Designing a minibinder against a nitroreductase domain-containing protein

The target was a nitroreductase domain-containing protein from Lactobacillaceae.

Target sequence: MILFGANHEKLWDIVGKRLKSEVPTKEAYQKTLEKINAFKSAFGTVMYYTDMDVVHRFENDFALYADNFAEWAEQAQGNAQFTVWTSLAENGIGANLQHYNPLIDDEVKEAFGIPDSWKLRAQMDFGSIEAPAGEKEFMSDEDRFKVLK

Starting binder sequence: MIRIKREGDYLVLIFEDDDGREIERVKQVRLSSLVGDDGELTEDAVAELIRQGLRVAEAFNAYLMRQRLRQ

In silico complex, binder last:
Amino acid sequence: MILFGANHEKLWDIVGKRLKSEVPTKEAYQKTLEKINAFKSAFGTVMYYTDMDVVHRFENDFALYADNFAEWAEQAQGNAQFTVWTSLAENGIGANLQHYNPLIDDEVKEAFGIPDSWKLRAQMDFGSIEAPAGEKEFMSDEDRFKVLK
Amino acid sequence: MIRIKREGDYLVLIFEDDDGREIERVKQVRLSSLVGDDGELTEDAVAELIRQGLRVAEAFNAYLMRQRLRQ
Repeated sequence: MILFGANHEKLWDIVGKRLKSEVPTKEAYQKTLEKINAFKSAFGTVMYYTDMDVVHRFENDFALYADNFAEWAEQAQGNAQFTVWTSLAENGIGANLQHYNPLIDDEVKEAFGIPDSWKLRAQMDFGSIEAPAGEKEFMSDEDRFKVLK
Repeated sequence: MIRIKREGDYLVLIFEDDDGREIERVKQVRLSSLVGDDGELTEDAVAELIRQGLRVAEAFNAYLMRQRLRQ
């Protein structure tokens, strides 16, 4: 589901309102709203859903693999999110990946008429101007990668 | 089988059956092919770019599912 304009803004208003009960102080909430308002100012948002009726159909049709389909559906989400993110970046469009699910799921479902079988997995806002990420420390390649010859 | 080919500035996923026959192909679309003569970005152009990326991912995920279930 791809949101633009008023629908994109409505999503981030839902998120901002829902997070009020998740922060301990008015000061913390103001910092949270600054971040949410930055997302709201973006060009749009991709809402990533898994259709759980499809997952359950596979579980019933291939009982030998019934425990794998939920995990494979999550891997499929990773592939979809990375492919879209990379395609946007190749075309000069910045994006951010957010996980306000499951906190927002009920309000988003009501607001946008989401089918009962659809499970919200991620929110990708795109076309925003963001501050550059700070420098990150990474583990060495030897600590992360192993080559067995 | 999935083959990945370059056609100009595009990547194309080609899905083949066990005999090497093409059964499906999915082309990743660059934004420059979706904008109007003035080069302006529109909601429709960005939505189509995102949809094409999702189609590429869906084709890959469907291939993975087929491979897993053949074992």

Every structure and outcome described here was computed rather than measured.

1. The binder bearing E43D was predicted to engage the target about as tightly as the starting design, our first reference. Glu43, in the binder's helix, had rested against target Phe4 and Phe43. The shorter aspartate reached only Phe4, and binder Arg30 lost its salt bridge to target Glu90, among other shifts. These losses apparently cost little, and the reference stayed unchanged.

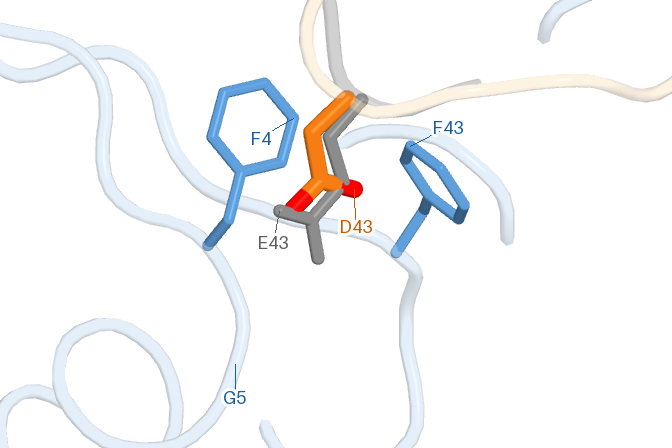
E43D, with the old side chain in gray, the new one in orange, and target Phe4, Gly5 and Phe43 in blue. In every panel, a dashed line is a polar contact in that particular model; the description keeps to bonds found in a majority of the models.

2. With L49H in place, the binder outperformed the reference in the predictions. Leu49, on the helix, had simply leaned on target Asn91, whereas histidine formed a hydrogen bond with it. Giving that amide a polar partner probably helped, even though contacts with target Ile93 and Thr83 slipped away elsewhere. This design became the reference.

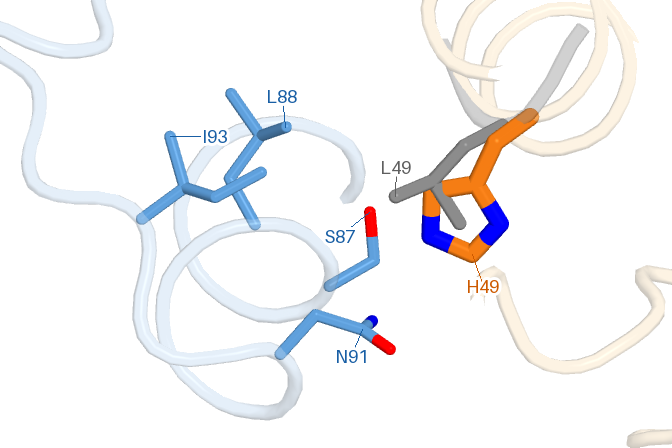
L49H beside target Ser87, Leu88, Asn91 and Ile93.

3. With Q28E+I50L, predicted binding went down sharply. In the reference, the binder's strand residue Gln28 hydrogen-bonded to target Ser87, and its helix residue Ile50 sat among target Ile2, Val46, Val84, Leu88 and Phe126. The new design could not be placed reliably on the target and was dropped. Leucine's different branching may have fitted that hydrophobic pocket poorly, but the new charge at position 28 could also have been responsible.

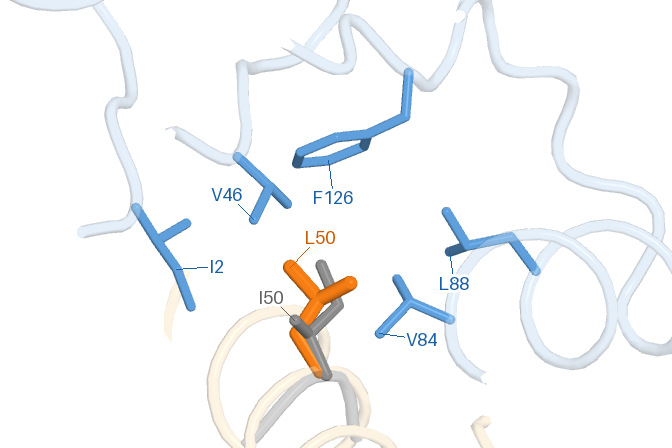
I50L among target Ile2, Val46, Val84, Leu88 and Phe126.

4. For A57L+Q71W, the computed verdict on binding was strongly unfavorable. Ala57 on the binder's helix had lain against target Ala80 and Thr83, and the terminal Gln71 had made a backbone hydrogen bond to target Tyr65. No trustworthy bound arrangement emerged afterwards. Both replacements added bulk, so crowding was plausible, though neither could be blamed alone. The reference was kept.

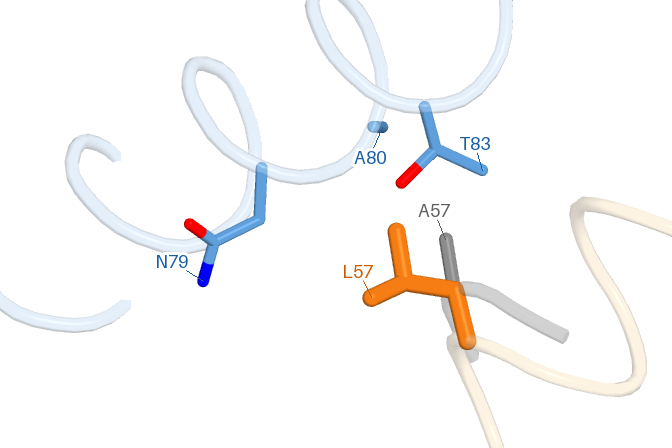
A57L with target Asn79, Ala80 and Thr83.

5. The binder bearing L13Y+V46M was expected to stick to the target better than the reference. Binder position 13, on a strand, had no consistent target contact before or after. On the helix, Met46 kept valine's contacts with target Phe4, Phe43 and Phe126 and also reached Ile93. Binder Leu31, Leu41 and Val56 gained contacts too. The longer, flexible side chain plausibly filled this hydrophobic patch better, although it was never tested alone. Both replacements entered the reference.

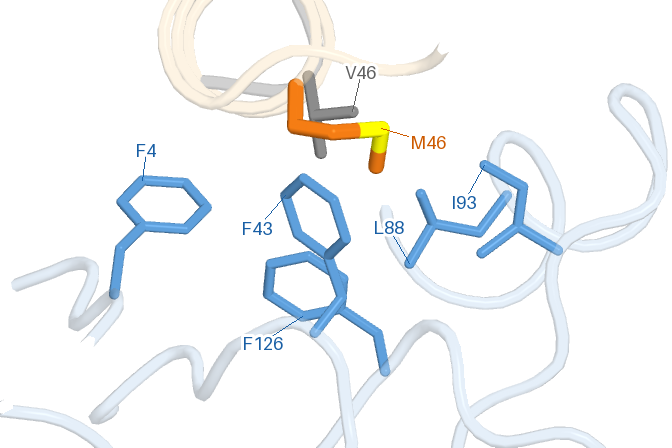
V46M among target Phe4, Phe43, Leu88, Ile93 and Phe126.

6. With L11K+H49Y in place, the modelled binder outperformed the reference. Leu11, on a binder strand, had lacked a regular partner on the target, but lysine formed a salt bridge with Glu90. Binder Tyr49 preserved the hydrogen bond to target Asn91, lay against Ser87 and hydrogen-bonded to that serine's backbone. Either gain, or both, may have outweighed binder Leu31 losing its backbone hydrogen bond to target Asn91 and its contact with Ile93. This design became the reference.

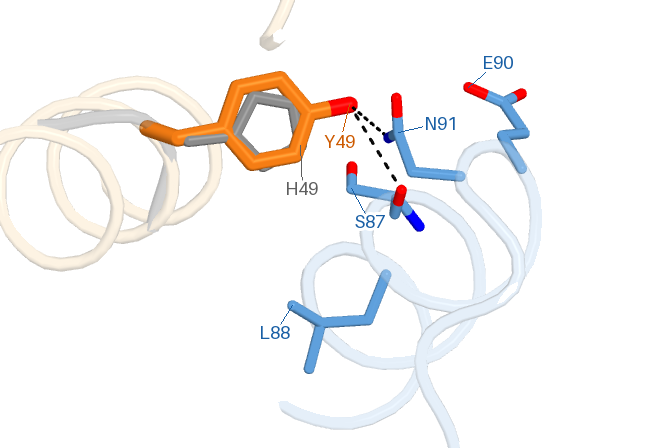
H49Y beside target Ser87, Leu88, Glu90 and Asn91.

7. With Q28L+G53A, predicted binding essentially stayed put. Binder Leu28 could not make glutamine's hydrogen bond and only grazed target Ser87. On the helix, Ala53 settled against target Val84, which glycine had hardly reached, while binder Ile50 lost touch with that same valine. Gains and losses may have cancelled, and neither replacement was kept.

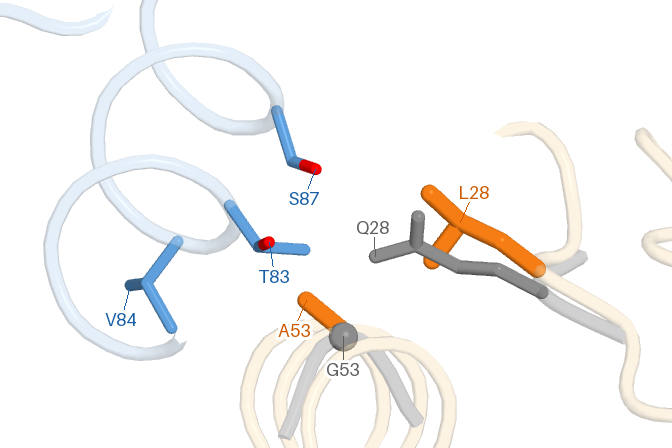
Q28L+G53A with target Thr83, Val84 and Ser87.

8. For E43S+N61E, the predicted binding verdict was unfavorable. Binder Ser43 touched target Phe4 but no longer Phe43. Further along the helix, Asn61 had hydrogen-bonded to target Asn79 and the backbone of Ala76; glutamate stayed against both but bonded only to Asn79. A charged carboxylate cannot donate to a backbone carbonyl as an amide can, which could explain the decline, though the serine may have contributed. The reference stood.

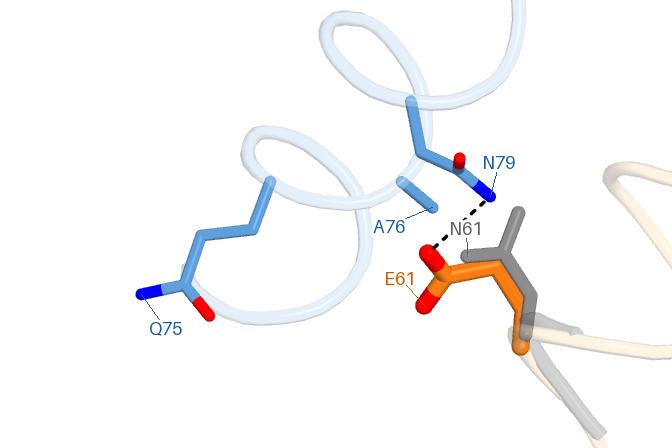
N61E beside target Gln75, Ala76 and Asn79.

9. The binder bearing A47L+M65Y was modelled as engaging the target about as tightly as the reference. On the binder's helix, Leu47 added target Ile2 to alanine's contact with Phe4. Binder Tyr65 kept methionine's contacts with target Phe69 and Trp72, reached Phe58 and hydrogen-bonded to the backbone of Ala73. The contacts did not explain why these additions brought no benefit, and the design was set aside.

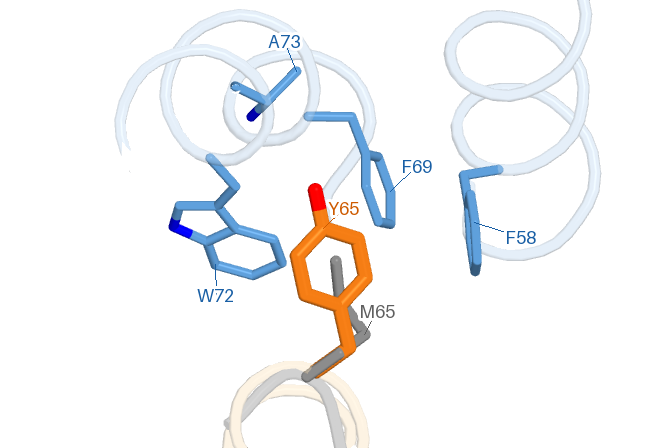
M65Y among target Phe58, Phe69, Trp72 and Ala73.

10. With L41M+A57V in place, the binder was predicted to underperform the reference. Leu41, in a binder loop, had touched target Phe43 and Ile93, but methionine held only Phe43. Binder Val57 met target Asn79 as well as Ala80 and Thr83, while its neighbor Val56 came away from Thr83. The branched side chain may have nudged the helix outward, or the lost loop contact may have mattered. Neither replacement was retained.

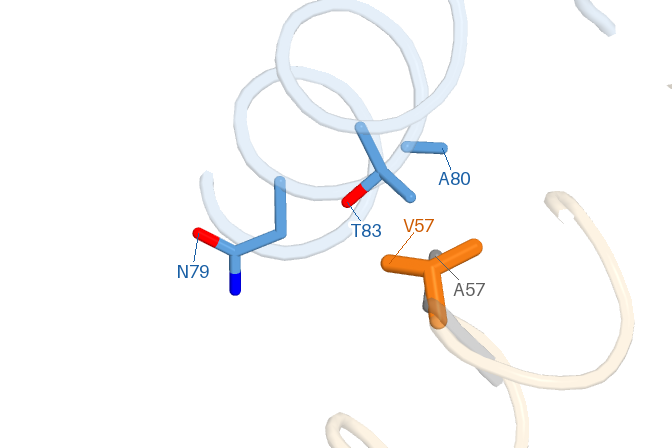
A57V with target Asn79, Ala80 and Thr83.

11. With M46Y+Y49N, computed binding went down. Binder Tyr46 added target Leu88 to methionine's contacts, but binder Ile50 lost that leucine and binder Leu41 lost target Ile93. Binder Asn49 hydrogen-bonded to target Ser87, without tyrosine's packing there or its bond to Asn91. A rigid ring at 46 may have displaced its neighbors, and asparagine may have been too short at 49. The reference remained.

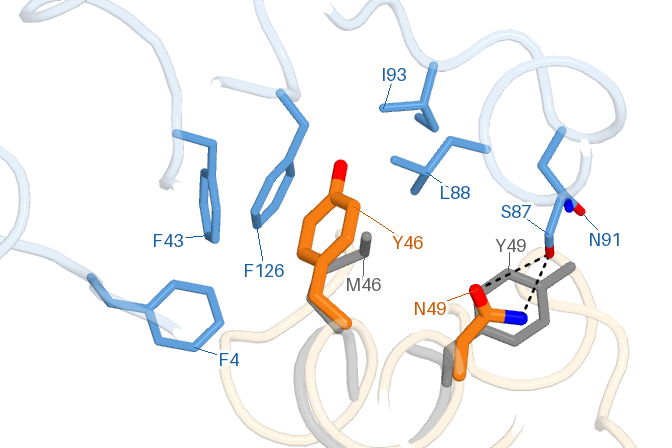
M46Y+Y49N with target Phe4, Phe43, Ser87, Leu88, Asn91, Ile93 and Phe126.

12. For M65L, the predicted binding verdict was neutral. Like methionine, leucine at this binder helix position nestled against target Phe69 and Trp72, and it also touched Phe58. This aromatic patch seemed to accept several sizeable hydrophobic shapes without a clear preference, so methionine stayed.

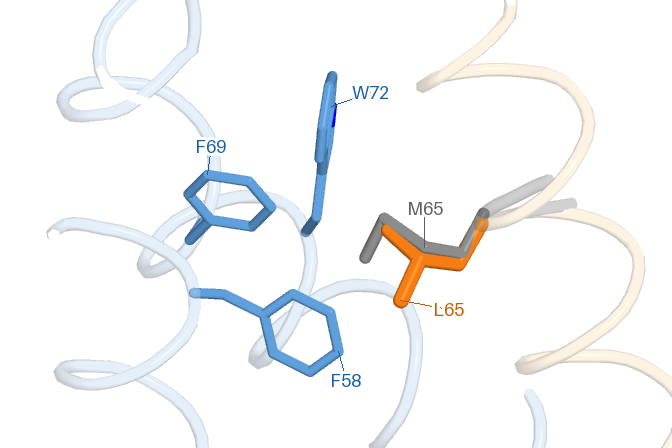
M65L among target Phe58, Phe69 and Trp72.

13. The binder bearing I50F was expected to stick to the target far worse than the reference. Phenylalanine touched the same target residues as isoleucine had, namely Ile2, Val46, Val84, Leu88 and Phe126, while binder Gln28 lost its hydrogen bond to target Ser87. Those contacts hardly explained so large a drop. The pocket was probably sensitive to shape, with the ring straining the fit. Ile50 was retained.

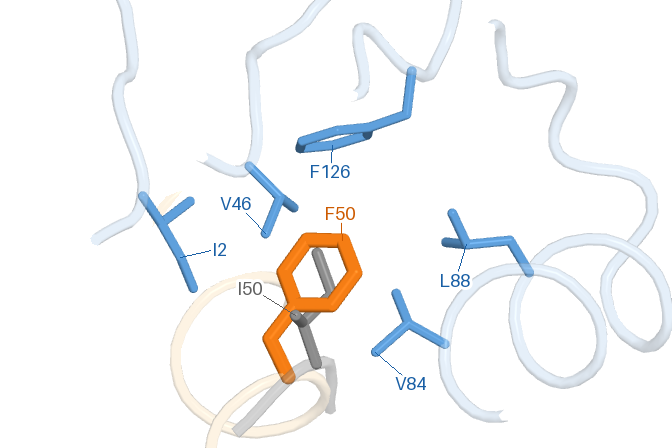
I50F among target Ile2, Val46, Val84, Leu88 and Phe126.

14. With A47L in place on its own, the binder roughly matched the reference in predicted binding. Leucine again reached target Ile2 in addition to Phe4. There appeared to be room for a larger side chain here but little reward for supplying one, and alanine stayed.

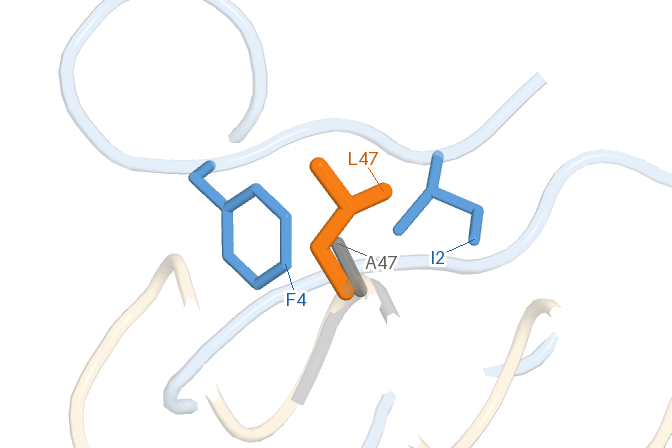
A47L beside target Ile2 and Phe4.

15. With Y49E+R68F, predicted binding went down. Binder Glu49 hydrogen-bonded to target Ser87 and Asn91 but lacked the ring's packing and the bond to the serine's backbone. Near the end of the binder's helix, Phe68 kept arginine's contact with target Trp72 but could not hydrogen-bond to Gln75. Binder Gln28 and Ile50 also gave up contacts. Either replacement could have caused the decline, and both were discarded.

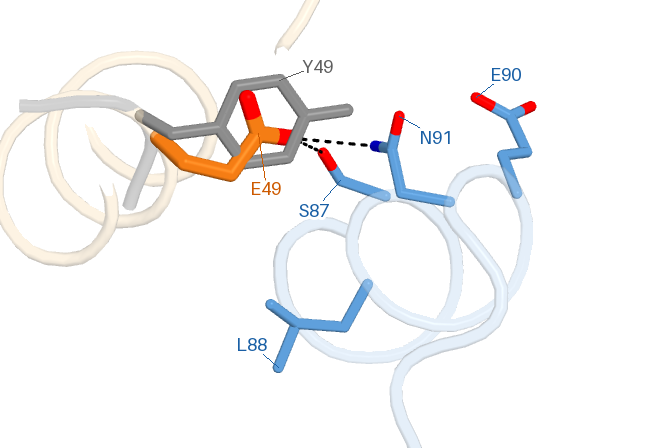
Y49E beside target Ser87, Leu88, Glu90 and Asn91.

16. For A57I+Q71R, the computed binding verdict was strongly unfavorable. The binder's last residue only brushed target Tyr65, whether glutamine or arginine. Binder Ile57 added target Asn79 to alanine's contacts, but binder Val56 and Phe60 came away from target Thr83 and Asn79, respectively, and binder Gln28 lost its hydrogen bond to target Ser87. This suggested that bulk at 57 wedged the helices apart, although that replacement was not isolated. The reference was kept.

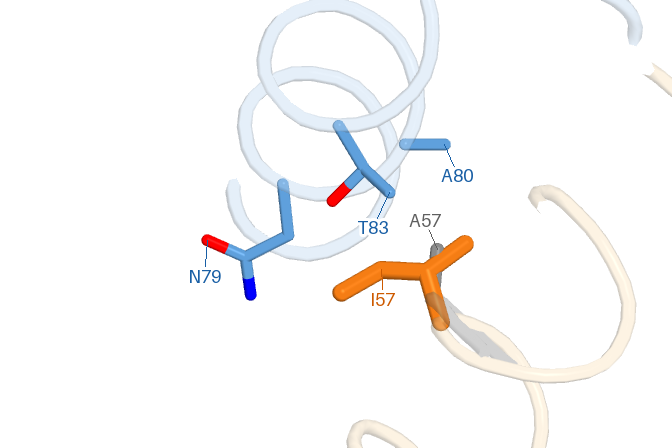
A57I with target Asn79, Ala80 and Thr83.

The best design overall was design 6, which carried L11K+L13Y+V46M+L49Y relative to the start. Its predicted binding was far better than the starting binder's, and its interface was modelled with confidence.

Final binder sequence: MIRIKREGDYKVYIFEDDDGREIERVKQVRLSSLVGDDGELTEDAMAEYIRQGLRVAEAFNAYLMRQRLRQ

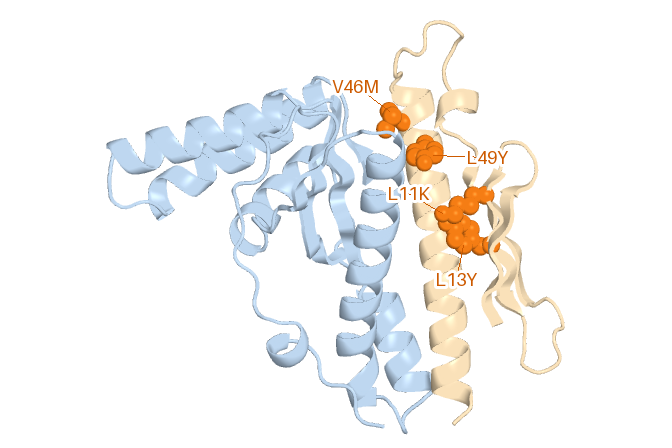
The final complex, with the target in pale blue, the binder in pale orange, and side chains that differ from the start as orange spheres.

So what did this target want from a binder? The predictions favored a helix anchored by Ile50 in the hydrophobic pocket around target Val84, Leu88 and Phe126, with binder Met46 and Leu41 covering target Phe43 and Ile93 nearby. At binder position 49 they favored a ring that could hydrogen-bond, with tyrosine linking target Ser87 and Asn91 in the best design, accompanied by Lys11 opposite target Glu90. Further along, the favored binder kept a small Ala57 against target Ala80 and Thr83, an amide at 61 for target Ala76 and Asn79, and Arg68 for target Trp72 and Gln75. Its hydrophobic Met65 and Leu69 met the aromatic patch around target Phe69.

The predictions argued most directly against phenylalanine at binder position 50. Every design with a larger residue at 57 also fared worse, as did those with asparagine or glutamate at 49, tyrosine at 46, leucine at 50 or glutamate at 61, though each of these carried a second replacement. Binder positions 47 and 65 tolerated the alternatives tried, but extra contacts there brought no predicted gain.